# Fitting an antibody to a Rieske domain

A histidine flanked by two leucines marks this site on a Rieske domain-containing protein from a Planctomycetota bacterium. The binder is an antibody Fv, and its substitutions are chosen by a script. All structures and outcomes here reflect a computational view of the interface, not laboratory measurement.

Target: MSDPLDLLRVPGVARLQEGEAKKVRYPHGGDTLEILLCRVDGRLYALDTLCPHEGGRLSEGPLSQGRYATCPLHLYRFEPTNGASVGIECAPAKVYRVDEKDGCALVWIEEAV

Starting antibody: VH: EVQLQQSGAELVRPGALVKLSCKASGFTFTDYVIHWVKQRPEQGLELIGWINPNSGDIIYDPKFQDKASITADTSSNTAYLQLSSLTSEDTAVYYCARLRDRRLDYWGQGTTLTVSS VL: DIKMTQSPSSMSASLGESVTITCKASRDIRNFLSWYQQKPWKSPKTLIYYADKLADGVPSRFSGSGSGQDYSLTISSLESDDTATYYCLQLDDVPFTFGSGTKLELK

Folding the sequences together gives this model.
Amino acid sequence: MSDPLDLLRVPGVARLQEGEAKKVRYPHGGDTLEILLCRVDGRLYALDTLCPHEGGRLSEGPLSQGRYATCPLHLYRFEPTNGASVGIECAPAKVYRVDEKDGCALVWIEEAV
Amino acid sequence: EVQLQQSGAELVRPGALVKLSCKASGFTFTDYVIHWVKQRPEQGLELIGWINPNSGDIIYDPKFQDKASITADTSSNTAYLQLSSLTSEDTAVYYCARLRDRRLDYWGQGTTLTVSS
Amino acid sequence: DIKMTQSPSSMSASLGESVTITCKASRDIRNFLSWYQQKPWKSPKTLIYYADKLADGVPSRFSGSGSGQDYSLTISSLESDDTATYYCLQLDDVPFTFGSGTKLELK
């Protein structure tokens, strides 16, 4: 563990169903981060909503095939586990470490460098 | 030559179901998202939904979630828009359009749908 | 939802004049805005994309500008063929939304 990170606490994530995604917005450094929380195989994952392809925004709602975050512009898909693109060549989506405790998501936000 | 050829005008009764078609030629159909757009007489443009023909993934505008069904057939390079439970509010011209570089760069000629008793 | 407020709803102008049409987004759309021209009884045609980039085959008398929430389409040296309805479209986030349109008539 090299550096301390901001911790975002998101309540009510127990209600996020399998194969669903929800956006949360977080004030950070005078700006607003937008994070996509995804439920896949019972586990919670977190991605930045900025799509690596042309700066689109990953959408909330049903995950594609119950597993993939989707950029609605071109309907490109990304793995919530590691941000990897599916079936196309592009940079991975940014992922955040997330733990789930007592119905809350604990999302670790990296400092911009 | 890029073309999107849409099916002909439809006159249908309320409560009916209709399926409109949009046949692509002059480009690789599976490389581009296809949008469907509604334009009521003397009114503006509304996006209905769009499909990636390669993956089969679809997004609908929430206003059309329970009205529209979009499909694509990659063997015939054709996208389809099905509209159900038709009412007079569905009377409109319907366009298909190709998405490229954050714009709808080619449009079909439009299909006029008239819902009349 | 991102609301697009387009103005004016209609206008008349003379040949050779310049006109400006505006679209205001309810939040920053990061220049992901395109402009369309629809002539009577025709399909829309792309004029501008990425806020200020001219589509292929569109005369340079059409230009786009703006950033953040505020965008403009300017048509200089108006010709009679410019009689049409003009629409903006934001493609920043879903649901993607058109402006309500601006009807332009040449006197």

Numbering runs sequentially along each chain rather than following an antibody scheme. The histidine is target His74, within the Pro72-Leu73-His74-Leu75 loop. Initially, heavy-chain Val33, Trp50, Ile59 and Leu99 and light-chain Val94 and Phe96 surround this loop, while light-chain Asp92 and Asp93 pair with target Arg57 and Lys23. Each round is compared with the parent, the best design so far.

## Round 1: heavy-chain S55N

With heavy-chain S55N, predicted binding is enhanced. The serine only grazes target Leu75 and Arg77. Asparagine hydrogen-bonds to the Leu75 backbone, rests against Arg77 and makes a backbone hydrogen bond with it, so the longer amide probably closes a gap. This variant becomes the parent.

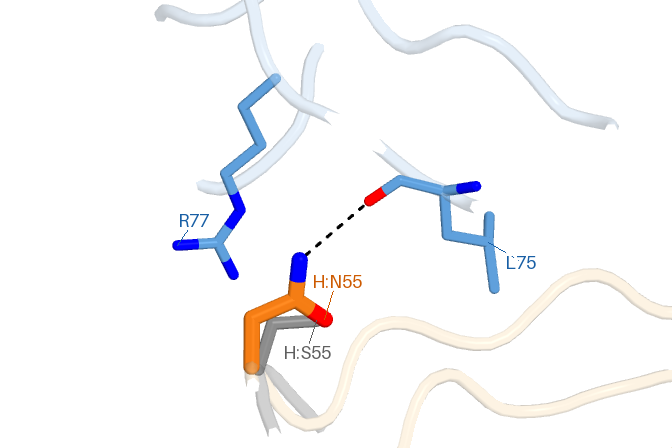
Heavy-chain S55N, with the old side chain gray, the new one orange, and target Leu75 and Arg77 blue. Dashes in these pictures mark polar contacts in a single prediction; the description keeps to bonds found in a majority of the models.

## Round 2: light-chain V94D

Should light-chain V94D be made, recognition is predicted to deteriorate. Aspartate keeps valine's contact with target Pro72 and adds a hydrogen bond to target Ser59, but heavy-chain Asn55 loses its hold on target Arg77. That distant loss may outweigh the local gain, and the parent stays.

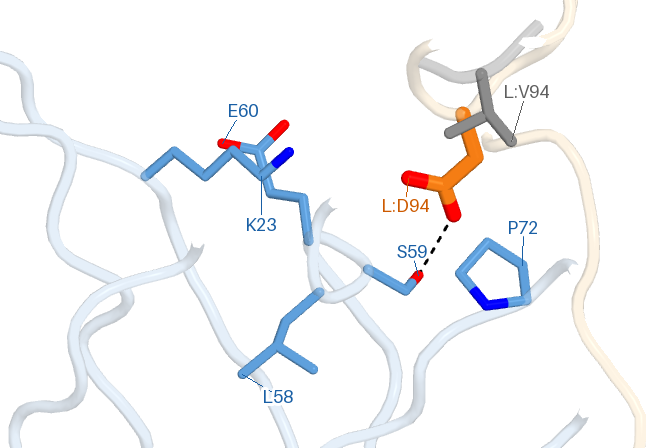
Light-chain V94D beside target Ser59, Glu60 and Pro72.

## Round 3: heavy-chain D57G, light-chain R27K/D92E/V94P

With heavy-chain D57G and light-chain R27K/D92E/V94P, predicted binding goes down sharply. In the parent, heavy-chain Asp57 hydrogen-bonds to target Ser64 and forms a salt bridge with target Arg77, which glycine cannot reproduce. The variant cannot be placed reliably, however, so contacts cannot identify the cause. Nothing carries forward.

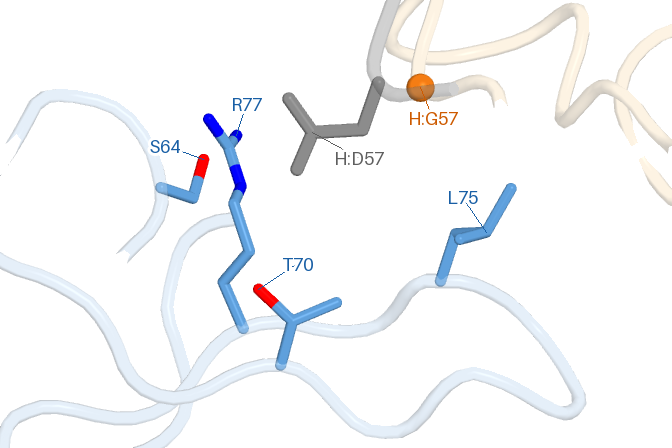
Heavy-chain D57G with target Ser64, Leu75 and Arg77.

## Round 4: heavy-chain D57S, light-chain L91A/V94G

Under heavy-chain D57S and light-chain L91A/V94G, the modelled interaction is strongly disfavoured. Heavy-chain Ser57 still touches target Leu75 but lacks aspartate's bonds to Ser64 and Arg77. Light-chain Gly94 scarcely reaches target Pro72, while light-chain position 91 remains marginal. Lost polar bonds and lost packing may both contribute; the parent stays.

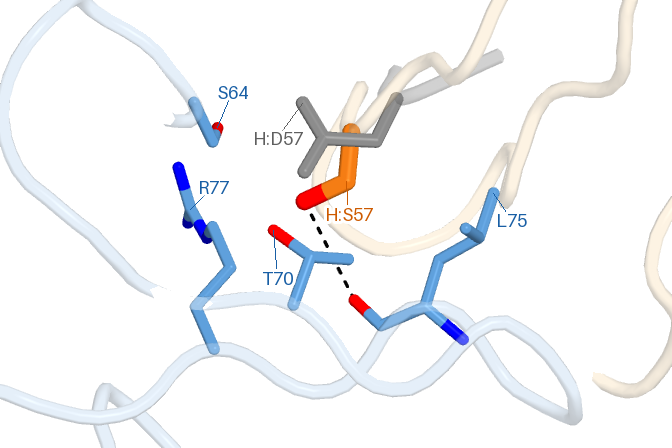
Heavy-chain D57S near target Ser64, Leu75 and Arg77.

## Round 5: heavy-chain N52L/R102M, light-chain R27G/D93N

For heavy-chain N52L/R102M with light-chain R27G/D93N, the computed effect is very unfavourable for binding. The new heavy-chain side chains cannot donate the former hydrogen bonds to the target backbone at His74, Glu54 and Gly55. Neutral light-chain Asn93 also gives up the salt bridge to target Lys23. These losses cannot be weighed separately, and the set is dropped.

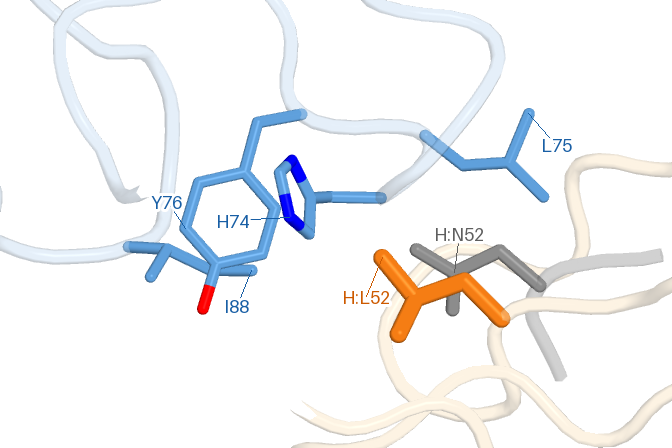
Heavy-chain N52L beside target His74, Leu75 and Tyr76.

## Round 6: heavy-chain N55F/D57Y, light-chain Y50M/V94A

With heavy-chain N55F/D57Y and light-chain Y50M/V94A, predicted affinity is roughly maintained. Heavy-chain Phe55 trades hydrogen bonds for packing against target Tyr76 and Ile88, while heavy-chain Tyr57 lies against target Arg77 and hydrogen-bonds to it. Light-chain Ala94 still meets target Pro72, and light-chain position 50 remains peripheral. Aromatic contact plausibly offsets the lost polar bonds, but the parent stays.

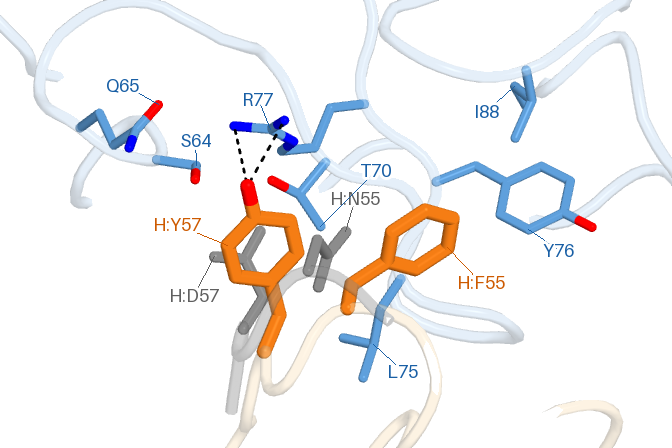
Heavy-chain N55F/D57Y with target Leu75, Tyr76, Arg77 and Ile88.

## Round 7: light-chain D93Q

In the light-chain D93Q mutant, predicted binding is greatly diminished. Aspartate pairs with target Lys23 and touches target Arg57, whereas glutamine finds no stable partner. Light-chain Arg30 and Asp92 also stop packing against that arginine. This single substitution suggests that negative charge matters here, despite nearby target Glu34. The aspartate is retained.

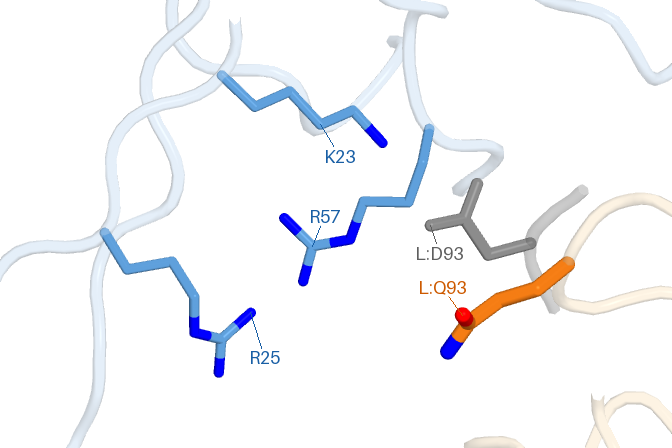
Light-chain D93Q near target Lys23, Arg25 and Arg57.

## Round 8: heavy-chain N52S/I58E/L99F/R102K

Should heavy-chain N52S/I58E/L99F/R102K be made, recognition is expected to improve. Heavy-chain Phe99 spans target Leu73 and His74, where leucine reaches only Leu73. Heavy-chain Lys102 exchanges hydrogen bonds to the target backbone for a salt bridge with Glu54. Heavy-chain Ser52 loses the bond to target His74, and heavy-chain Glu58 hardly participates. Broader packing and charge pairing are plausible contributors, though neither is isolated. All four substitutions enter the parent.

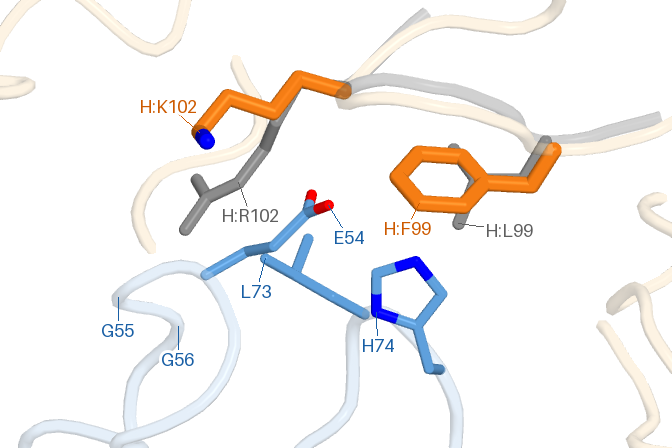
Heavy-chain L99F/R102K with target Glu54, Leu73 and His74.

## Round 9: heavy-chain N55D/E58R/I59A, light-chain D92E

With heavy-chain N55D/E58R/I59A and light-chain D92E, computed binding goes down. Heavy-chain Asp55 gains a salt bridge to target Arg77 but forfeits asparagine's hydrogen bonds, and heavy-chain Ala59 loses isoleucine's packing against target Pro72 and Leu75. Light-chain Glu92 keeps only the salt bridge to target Arg57; heavy-chain Arg58 remains peripheral. The added charge pair apparently cannot cover these losses, and the parent stays.

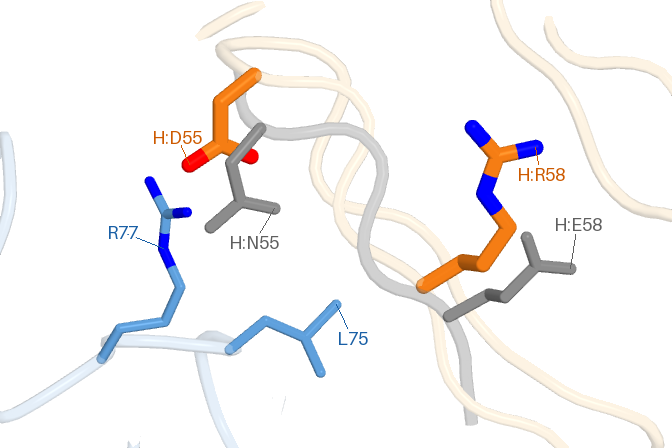
Heavy-chain N55D/E58R beside target Leu75 and Arg77.

## Round 10: light-chain R27F

Under light-chain R27F, the predicted interaction is essentially unaffected. A positive charge near target Arg25 disappears, but phenylalanine makes no lasting contact, and heavy-chain Lys102 loses its salt bridge to target Glu54. The effects may cancel or simply be small. The parent is unchanged.

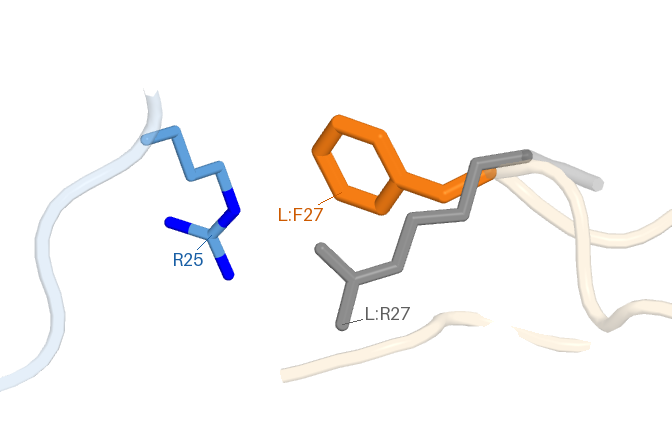
Light-chain R27F beside target Arg25.

## Round 11: light-chain R27F/D93E/V94D

For light-chain R27F/D93E/V94D, the predicted effect is favourable for binding. The longer light-chain Glu93 pairs with target Arg25 instead of Lys23, and light-chain Phe27 now rests against that same arginine. Light-chain Asp94 adds a hydrogen bond to target Ser59, although heavy-chain Lys102 again loses its salt bridge.

Alone on their respective parents, R27F is neutral and V94D detrimental. Perhaps glutamate reorganizes this patch to suit them, but no variant tests D93E separately. All three enter the parent.

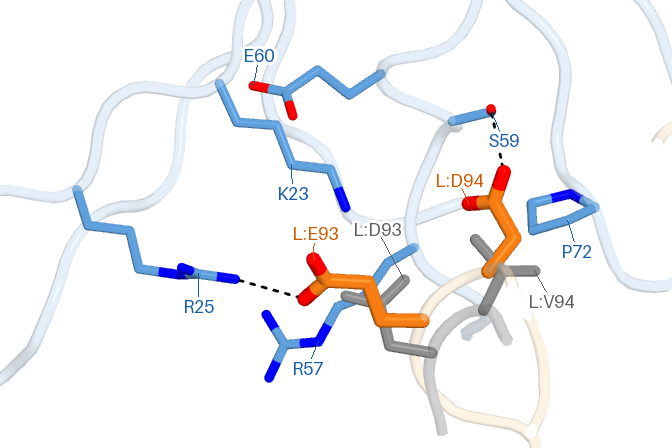
Light-chain D93E/V94D with target Lys23, Arg25, Ser59 and Pro72.

## Round 12: heavy-chain D57S, light-chain F27R/E93W/D94I

With heavy-chain D57S and light-chain F27R/E93W/D94I, predicted affinity decreases steeply. The set removes acidic partners of target Arg77, Arg25 and Ser59 and restores a potentially repulsive arginine. No dependable arrangement of the complex emerges, so this explanation rests on the parent's contacts alone. The set is discarded.

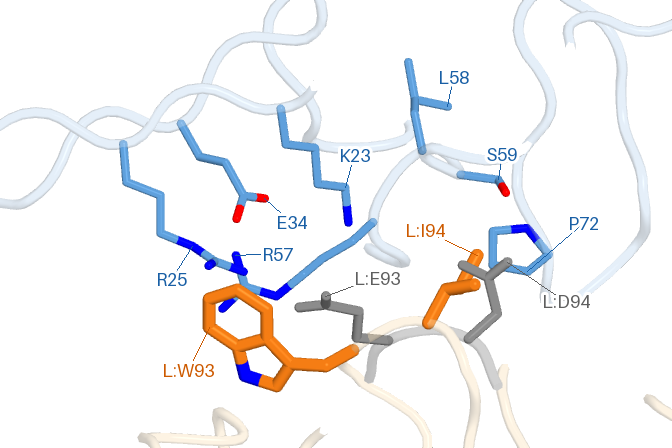
Light-chain E93W/D94I, overlaid on the parent's pose, near target Arg25, Arg57 and Ser59.

## Round 13: heavy-chain S52H

In the heavy-chain S52H mutant, modelled binding is much diminished. Histidine adds contact with target His74 while keeping Leu75, yet heavy-chain Asn55 loses its hydrogen bond to target Leu75 and its packing against Arg77. The bulky ring probably displaces its neighbour. Serine stays.

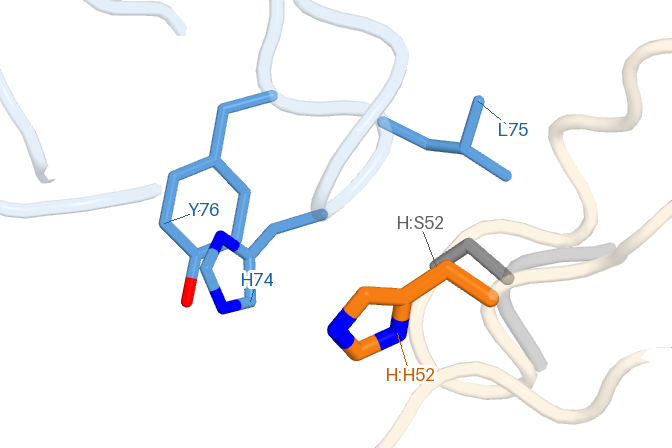
Heavy-chain S52H beside target His74, Leu75 and Tyr76.

## Round 14: heavy-chain W50L, light-chain R30D/D94Y

Should heavy-chain W50L and light-chain R30D/D94Y be made, recognition is predicted to deteriorate severely. Each substitution removes a hydrogen bond: to the target's Pro72 backbone, Gly55 backbone and Ser59, respectively. Light-chain Asp30 only brushes target Arg57 despite their opposite charges, and heavy-chain Asn55 also loses contacts. The damage may be shared, and the parent stays.

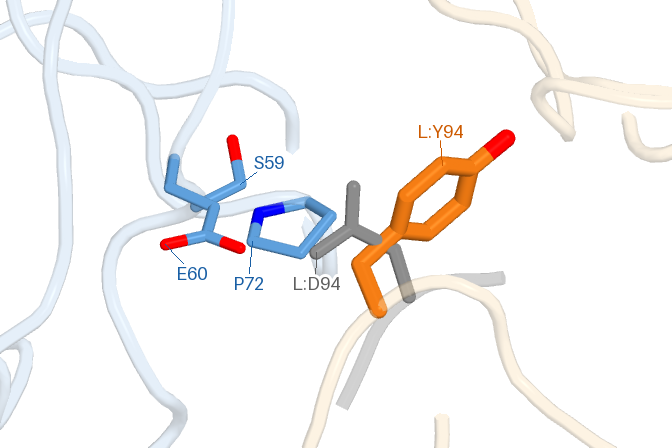
Light-chain D94Y with target Ser59, Glu60 and Pro72.

## Round 15: light-chain F32D

With light-chain F32D, expected binding goes down. Phenylalanine lies against target Gly55, which aspartate hardly reaches, and light-chain Phe27 loses contact with target Arg25. Heavy-chain Lys102 gains contacts, apparently without compensating. Glycine leaves its backbone accessible, which probably suits a flat ring better than a short acid. Phenylalanine stays.

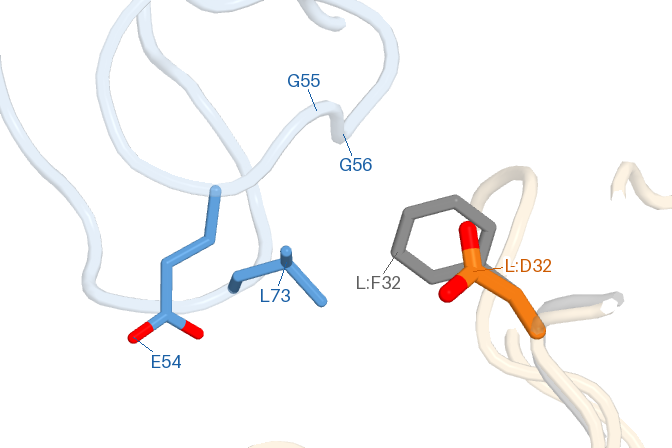
Light-chain F32D near target Glu54, Gly55 and Gly56.

## Round 16: heavy-chain D57T, light-chain R30E/F32R

With heavy-chain D57T and light-chain R30E/F32R, computed affinity decreases greatly. The replaced residues supply bonds to target Ser64 and Arg77, plus a hydrogen bond and packing at target Gly55. The variant's placement is too uncertain to show which loss matters, and it is not kept.

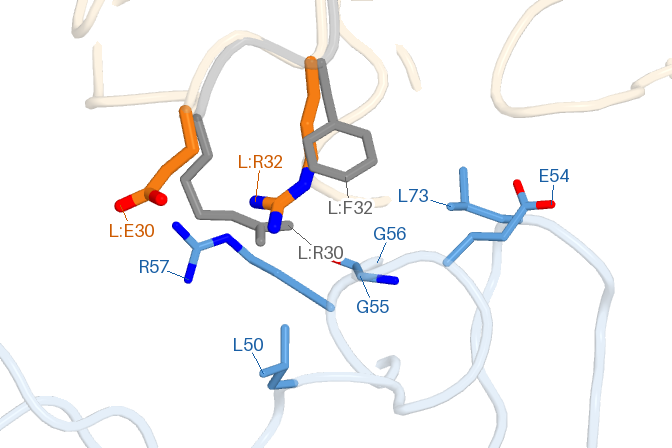
Light-chain R30E/F32R, overlaid on the parent's pose, with target Glu54, Gly55 and Arg57.

## The resulting design

The best design comes from round 11, combining heavy-chain N52S/S55N/I58E/L99F/R102K with light-chain R27F/D93E/V94D. Its predicted binding is far better than the starting antibody's, and its interface is modelled with confidence.

Final antibody: VH: EVQLQQSGAELVRPGALVKLSCKASGFTFTDYVIHWVKQRPEQGLELIGWISPNNGDEIYDPKFQDKASITADTSSNTAYLQLSSLTSEDTAVYYCARFRDKRLDYWGQGTTLTVSS VL: DIKMTQSPSSMSASLGESVTITCKASFDIRNFLSWYQQKPWKSPKTLIYYADKLADGVPSRFSGSGSGQDYSLTISSLESDDTATYYCLQLDEDPFTFGSGTKLELK

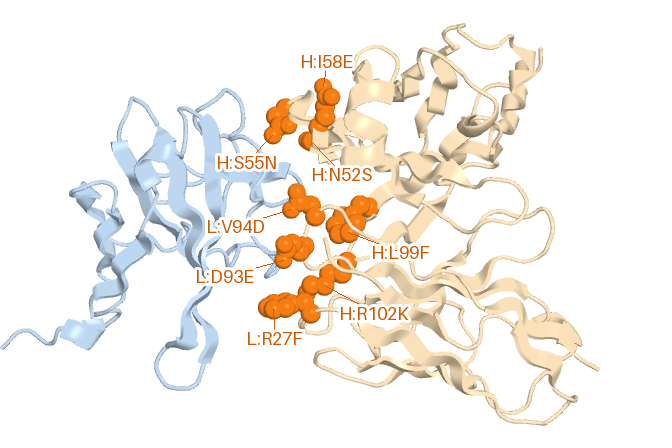
The final complex, with the target pale blue, the antibody pale orange and substituted side chains as orange spheres.

## What this target wants

The predictions favour a hydrophobic cradle around target Pro72 through Leu75, built from heavy-chain Val33, Trp50, Ile59 and Phe99 and light-chain Phe96. Beside it, they favour a small residue at heavy-chain 52, with heavy-chain Asn55 and Asp57 engaging target Leu75, Arg77 and Ser64. Aromatics at those last two positions are tolerated in one combination.

On the light chain, the models favour acids at 92 and 93 facing the target's basic patch of Arg57, Lys23 and Arg25, and an aromatic ring at 32 over target Gly55, whose backbone also bonds to light-chain Arg30. Light-chain Phe27 and Asp94 appear in an improved design only together with light-chain Glu93.

The clearest predicted liabilities are a neutral amide at light-chain 93, an acid at light-chain 32 and bulk at heavy-chain 52. Small uncharged residues at heavy-chain 57 also accompany large setbacks, though always alongside other substitutions. Throughout, the predictions tend to favour new contacts that leave the neighbouring interface intact.